# Antibody Fv variants against human SRSF11

The target was human serine/arginine-rich splicing factor 11 (SRSF11), represented by this sequence: EVIQVTNVSPSASSEQMRTLFGFLGKIDELRLFPPDDSPLPVSSRVCFVKFHDPDSAVVAQHLTNTVFVDRALIVVPYAEG

The starting binder was an antibody Fv: VH: QVQLVESGGGVVQPGRSLRLSCAASGFTFSYYAMHWVRQAPGKGLEWVAIISGFGRNEWYADSVKGRFTISRDNSKNTLYLQMNGLRAEDTAVYYCAKNQYMAGFDYWGQGTLVTVSS VL: EIVLTQSPDFQSVTPKEKVTITCRASQSIGSWLHWYQQKPDQSPKLLIKYASRSFSGVPSRFSGSGSGTDFTLTINSLEAEDAAAYYCHQYWKYPWTFGPGTKVDIK

The two are predicted to dock like this:
Amino acid sequence: EVIQVTNVSPSASSEQMRTLFGFLGKIDELRLFPPDDSPLPVSSRVCFVKFHDPDSAVVAQHLTNTVFVDRALIVVPYAEG
Amino acid sequence: QVQLVESGGGVVQPGRSLRLSCAASGFTFSYYAMHWVRQAPGKGLEWVAIISGFGRNEWYADSVKGRFTISRDNSKNTLYLQMNGLRAEDTAVYYCAKNQYMAGFDYWGQGTLVTVSS
Amino acid sequence: EIVLTQSPDFQSVTPKEKVTITCRASQSIGSWLHWYQQKPDQSPKLLIKYASRSFSGVPSRFSGSGSGTDFTLTINSLEAEDAAAYYCHQYWKYPWTFGPGTKVDIK
């Protein structure tokens, strides 16, 4: 199952996001936009995380409104129908 | 109120094993990764291991990799550290610590002393 | 592995005076540095998170600053109960390491 994480601090790299969500479960895939090597100045980033186990994706949604770095994360399910 | 209580420390000979426990209460245990951090007498803090909320991911310091195993039982709100092949340099107070989503270790137990001597 | 160093190793300071403790990282860690206080015979307590954000209940005399490789913890008017060891801790990259500590005593 895949989650979408928004309101991510621009100072958080894909490595930090992988560590954070890896604390909740095994990750099959993670993508951060803009990517780590982007020179684009942004006010926030968006991260997509695919967990090996769907239970981890359910627990991860409880991080919504958790302050990470300087702002509260928004964590919701993401499905491509 | 968050509470972490370690137990299982003691005096053991080199090469032997010990199992530490940490009883947790006051928070939803499965939502949080948990750490073991140790401190040799008179020395600084050394991170030892972390386990994810559902126990699927584990990370270890190089000094203990292959010898120590972190685990948890979420039905009992308990964190464990199985320590095999103990060495004199493993002598330390072992702390159980709660991960605050990479904002540091917000709650620590009182610690349990492990002494490895012949 | 990211090595953290702290300076000074020890300070003996007159009450009400300013204490400055530095932490230096062997590579850039952004703002991913936390500070802990450990009073004698006690467990560590989280003091500052993300280099500069105070943890709940921390007195206003404690502040943190810095980013990249150079970080500072400041106690702007030392109190007797602040005699403790202070540790920096990086959460940028595995393995997540601590500094060696700075001991602060009351003169």

The site examined here centred on a target helix carrying Gln16, Thr19, Leu20, Phe23 and Leu24. On one side lay the Gly25–Lys26 loop, Asp53 and a second helix bearing Asp55, Ser56, Val59 and His62. On the other lay Ser11, Ala12, Thr66, Phe68 and Val69.

All structures and binding outcomes below came from computation, not from experiment. Residues are numbered sequentially along each chain. Each candidate was compared with the reference, meaning the best design up to that point. The first reference was the starting Fv, which could not be placed reliably on the target.

## Heavy-chain CDR-H1 and CDR-H2

Following heavy-chain p.Phe54His and p.Asn57Val, the predicted binding was probably worse than that of the reference. The mutations made one CDR-H2 position more polar and another more hydrophobic. Neither design had a dependable binding mode, so contacts could not explain the result.

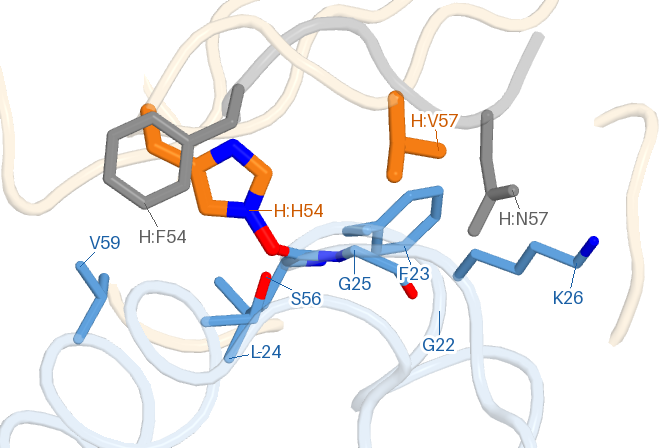
Heavy-chain p.Phe54His and p.Asn57Val, with old side chains in gray, new ones in orange and target residues Gly22 to Lys26, Ser56 and Val59 in blue. Throughout, dashed lines are the polar contacts of just the one model drawn; the description keeps to bonds found in a majority of the models.

The computed interface for heavy-chain p.Phe54His alone was likely worse than that of the reference. Exchanging the phenyl ring for a smaller, polar imidazole left the placement just as uncertain, and the mutation was dropped.

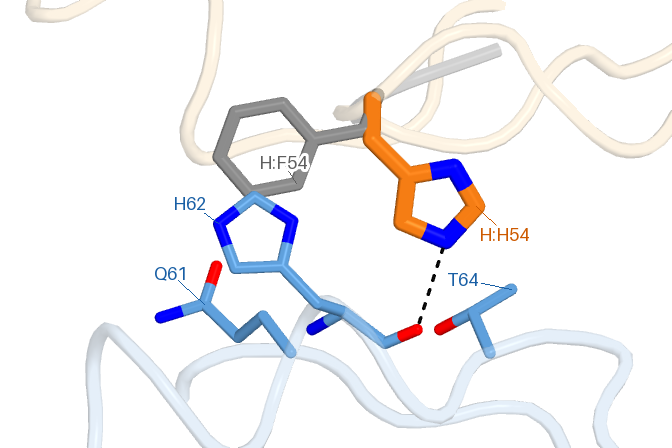
Heavy-chain p.Phe54His with target Gln61, His62 and Thr64, the old binder overlaid on the new pose.

Next came heavy-chain p.Tyr31Ser and p.Ser52Gln: predicted binding probably deteriorated versus the reference. CDR-H1 lost an aromatic ring and CDR-H2 gained a longer polar side chain, again with no trustworthy contacts to interpret. The starting Fv remained the reference.

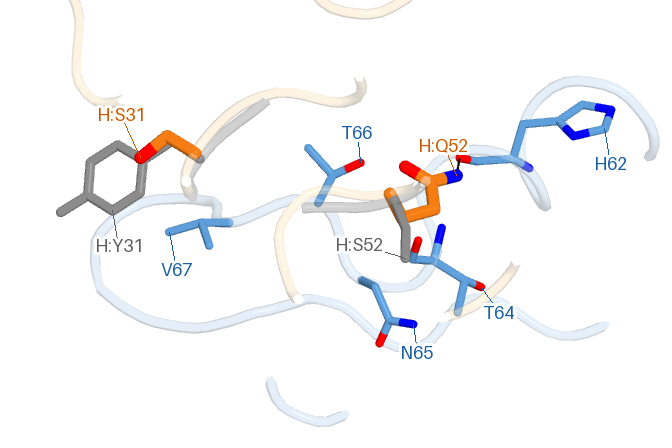
Heavy-chain p.Tyr31Ser and p.Ser52Gln with target His62 and Thr64 to Val67, the old binder overlaid on the new pose.

As far as binding the target went, heavy-chain p.Phe54Arg with p.Arg56Asn was predicted to be beneficial. The Fv now settled into a defined position. Heavy-chain Arg54 formed salt bridges with target Asp53 and Asp55, and its backbone hydrogen-bonded to that of target Leu24. Heavy-chain Asn56 rested against target Lys26 and hydrogen-bonded to its backbone.

Moving the positive charge plausibly brought it toward the acidic pair and away from the lysine, although neither mutation was tested alone. This candidate became the reference.

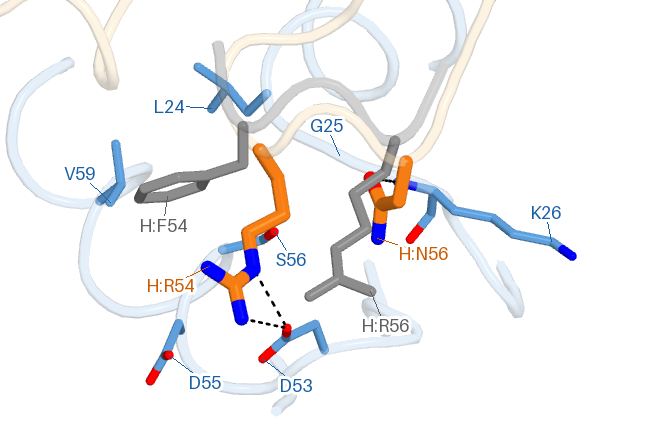
Heavy-chain p.Phe54Arg and p.Arg56Asn with target Leu24, Lys26, Asp53 and Asp55.

## Around target Phe23 and its flanks

Binding with heavy-chain p.Asn99Gly and light-chain p.Trp32Ile was predicted to worsen sharply. In the reference, heavy-chain Asn99 of CDR-H3 touched target Phe23, while light-chain Trp32 of CDR-L1 covered target Gln16, Phe68 and Val69. The candidate had no reliable placement and was discarded. Glycine lacks a side chain and isoleucine lacks the broad indole face, so either could have removed important packing.

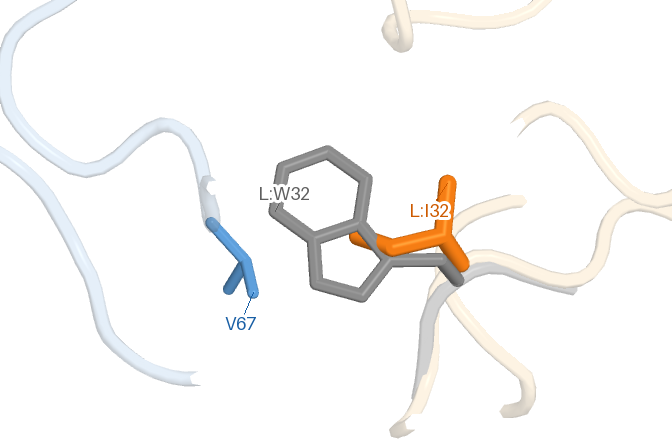
Light-chain p.Trp32Ile with target Val67, the old binder overlaid on the new pose.

With heavy-chain p.Arg54Asn and p.Asn99Leu, the modelled association seemed to deteriorate greatly, and the binding mode became uncertain. Neutral asparagine could not reproduce the salt bridges to target Asp53 and Asp55, and leucine replaced a polar amide beside target Phe23. The two effects could not be separated, and neither mutation was kept.

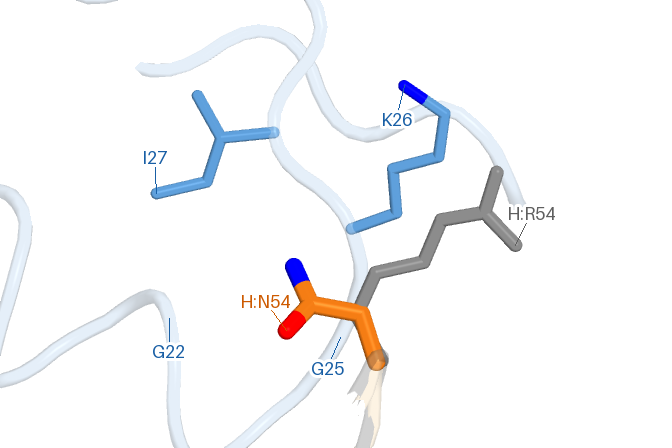
Heavy-chain p.Arg54Asn with target Gly22, Gly25, Lys26 and Ile27, the old binder overlaid on the new pose.

Following heavy-chain p.Gly53Phe and p.Asn99Asp, the target was expected to be bound far better than by the reference. Heavy-chain Gly53 in CDR-H2 had offered only a backbone hydrogen bond to target Phe23. Phenylalanine kept that bond and added packing against target Phe23 and Leu24, while heavy-chain Asp99 touched Phe23 as the similarly shaped asparagine had.

Nearby, heavy-chain Asn56 and Asn57 gained hydrogen bonds to the backbone of target Leu24 and Gly25, respectively. Heavy-chain Arg54 reached target Val59, while heavy-chain Tyr31 let go of target Val59 and His62. Covering the hydrophobic helix surface was a plausible source of the gain, but the aspartate may also have contributed. Both mutations entered the reference.

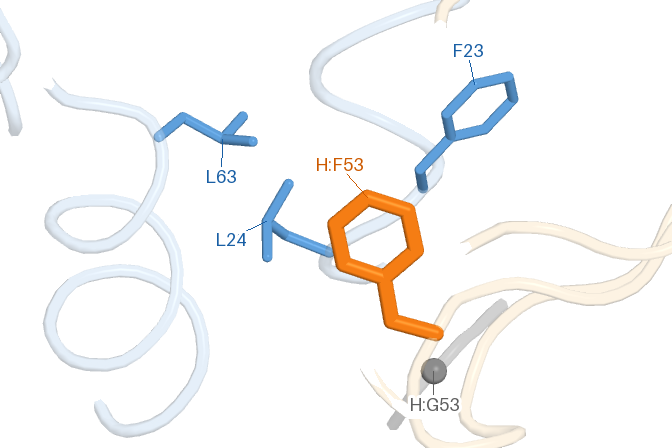
Heavy-chain p.Gly53Phe with target Phe23, Leu24 and Leu63.

## The target's Gly25 loop and Gln16 patch

The computed interface for heavy-chain p.Asn57Tyr with light-chain p.Trp92Phe was worse than that of the reference. Heavy-chain Tyr57 still lay against target Gly25 and Lys26 but lacked the asparagine's hydrogen bonds to the backbone of target Gly22 and Gly25. In CDR-L3, light-chain Phe92 kept the packing and backbone hydrogen bond with target Gln16 but no longer reached target Ser13.

Contacts gained elsewhere, including a hydrogen bond from light-chain Tyr50 to target Val69, apparently did not compensate. The lost bonds to the target backbone may have mattered, though the pairing left this open. The reference stood.

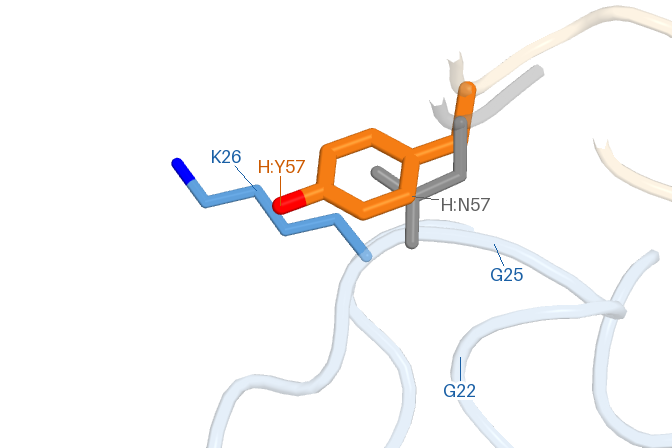
Heavy-chain p.Asn57Tyr with target Gly22, Gly25 and Lys26.

The next candidate carried light-chain p.Trp32Thr and p.Trp92His: predicted binding deteriorated versus the reference. Light-chain Trp32 had hydrogen-bonded to the backbone of target Ser11 and spread across Ala12, Gln16, Phe68 and Val69. Threonine offered only a hydrogen bond to target Gln16. Light-chain His92 merely grazed that glutamine, losing the earlier backbone hydrogen bond and the contact with target Ser13. Shrinking both side chains probably left this patch poorly covered, and the pair was dropped.

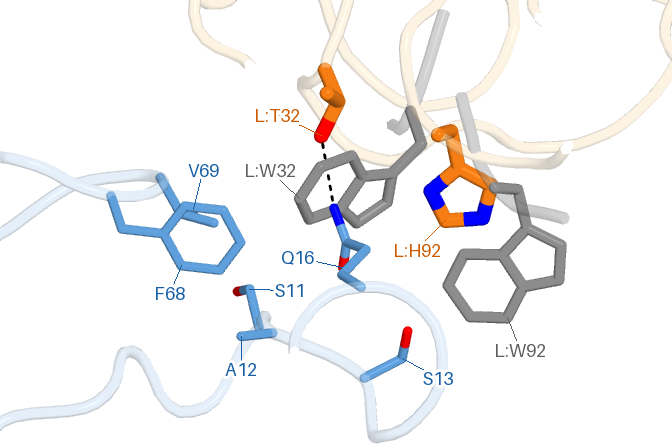
Light-chain p.Trp32Thr and p.Trp92His with target Ser11 to Ser13, Gln16, Phe68 and Val69.

For binding the target, heavy-chain p.Asn56Tyr was predicted to be detrimental. The asparagine's hydrogen bond to the backbone of target Leu24 gave way to packing against target Gly25. Heavy-chain Asn57 and Trp59 also lost their packing against target Gly25 and Gly22, respectively, although heavy-chain Tyr31 regained target His62. This single mutation suggested that a compact amide suited the end of the helix better than a bulky ring, and Asn56 stayed.

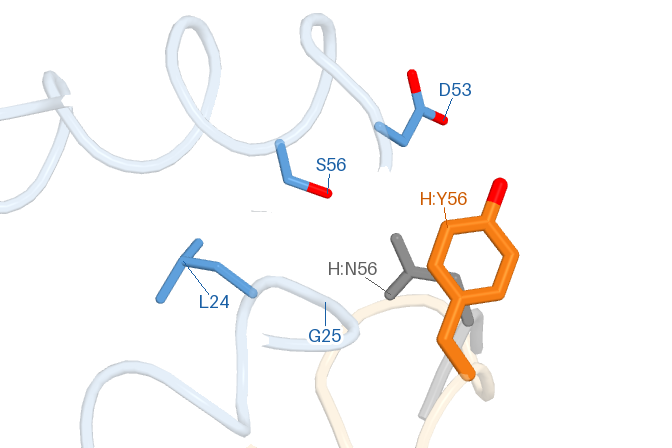
Heavy-chain p.Asn56Tyr with target Leu24, Gly25, Asp53 and Ser56.

## Along the central helix and at the rim

Binding with light-chain p.Trp96Arg was predicted to worsen greatly. This CDR-L3 tryptophan had rested on target Thr19, and with arginine the Fv could no longer be placed with confidence. A flexible, charged side chain was presumably a poor substitute for a flat ring against the threonine. The ring may also have supported the neighbouring binder loops, and it was retained.

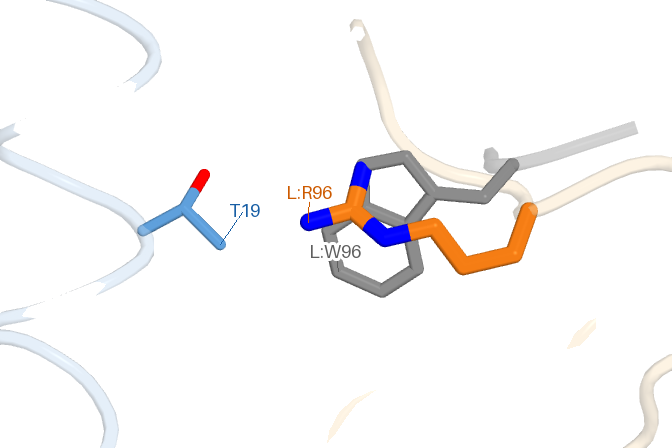
Light-chain p.Trp96Arg with target Thr19.

With heavy-chain p.Tyr31Arg and light-chain p.Trp92Tyr, the modelled association seemed to improve. Heavy-chain Tyr31 had made no consistent contact in the reference, and arginine only brushed target His62. Light-chain Tyr92 preserved the packing and backbone hydrogen bond with target Gln16 while giving up target Ser13. These contacts did not explain the gain or show which mutation produced it. Both were carried into the reference.

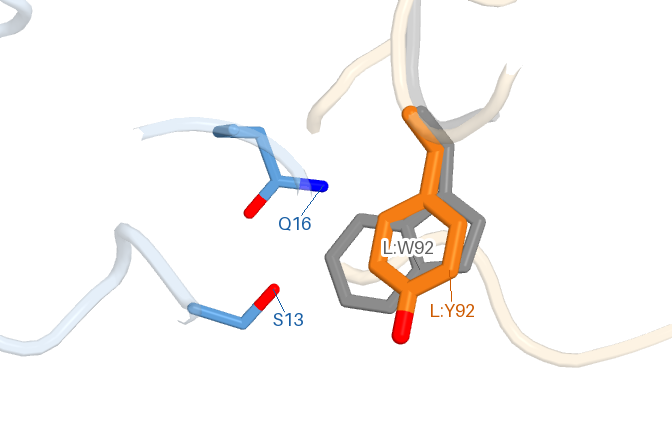
Light-chain p.Trp92Tyr with target Ser13 and Gln16.

Following heavy-chain p.Ser52Arg, the target was expected to be bound far worse than by the reference. The small CDR-H2 serine had sat directly against target Phe23, whereas the arginine candidate had no settled binding mode. There was probably too little room beside that ring for a long, charged side chain, and serine was kept.

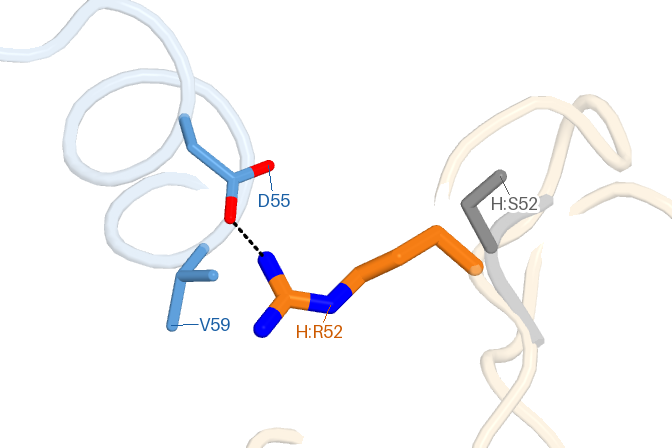
Heavy-chain p.Ser52Arg with target Asp55 and Val59, the old binder overlaid on the new pose.

The computed interface for heavy-chain p.Tyr101Asp with light-chain p.Trp96Glu was far worse than that of the reference. Heavy-chain Tyr101 in CDR-H3 had contacted target Leu20 and Thr66, and light-chain Trp96 had covered target Thr19. With carboxylates replacing both rings, no dependable placement remained. Lost packing and the cost of burying charge were likely causes, though neither mutation could be singled out. The reference was unchanged.

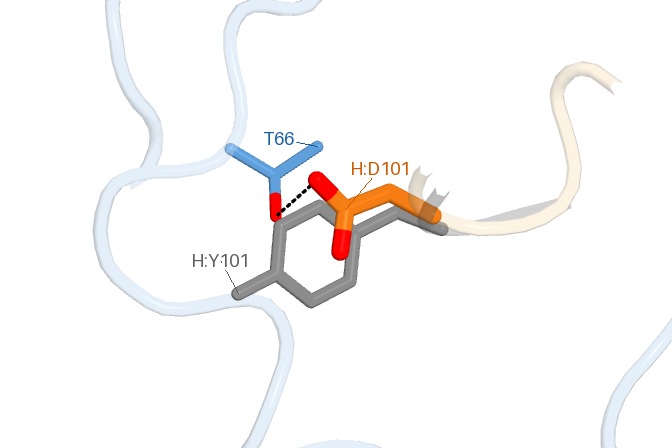
Heavy-chain p.Tyr101Asp with target Thr66, the old binder overlaid on the new pose.

## The whole interface

The best design combined heavy-chain p.Tyr31Arg, p.Gly53Phe, p.Phe54Arg, p.Arg56Asn and p.Asn99Asp with light-chain p.Trp92Tyr. It had a confidently modelled interface and was predicted to bind far better than the starting Fv.

Its sequence was: VH: QVQLVESGGGVVQPGRSLRLSCAASGFTFSRYAMHWVRQAPGKGLEWVAIISFRGNNEWYADSVKGRFTISRDNSKNTLYLQMNGLRAEDTAVYYCAKDQYMAGFDYWGQGTLVTVSS VL: EIVLTQSPDFQSVTPKEKVTITCRASQSIGSWLHWYQQKPDQSPKLLIKYASRSFSGVPSRFSGSGSGTDFTLTINSLEAEDAAAYYCHQYYKYPWTFGPGTKVDIK

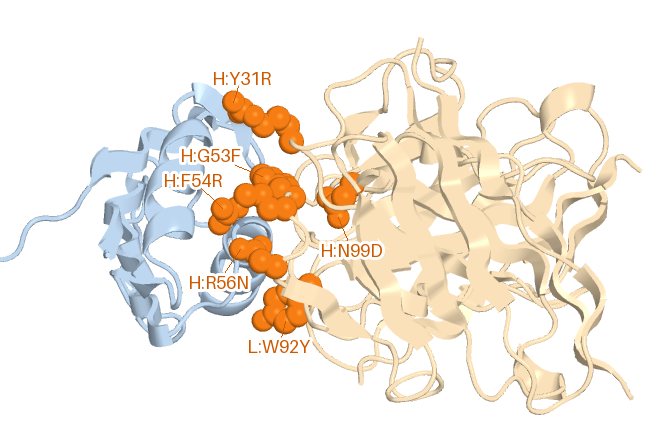
The final complex, with the target in pale blue, the binder in pale orange and side chains that differ from the start as orange spheres.

The predictions favored a close enclosure of target Phe23, built from small heavy-chain Ala33 and Ser52, hydrophobic Ile50 and Phe53, and short, polar Asp99. Heavy-chain Tyr101 and Met102 and light-chain Trp96 continued that packing over target Thr19 and Leu20. Around target Gln16, the preferred designs had tryptophan at light-chain position 32 and tyrosine at 92, with light-chain Tyr50 and Arg53 meeting target Val69.

Along the target backbone from Gly22 to Gly25, the predictions favored short hydrogen-bonding amides at heavy-chain positions 56 and 57. Arginine was the preferred residue among those tried at heavy-chain position 54, although in the final model it met target Ser56 and Val59 instead of forming the earlier salt bridges.

The changes to avoid, on the evidence of single mutations, were arginine at heavy-chain position 52 or light-chain position 96 and tyrosine at heavy-chain position 56. Less directly, paired mutations argued against shrinking light-chain Trp32 or replacing the aromatic side chains over the central helix with charged ones.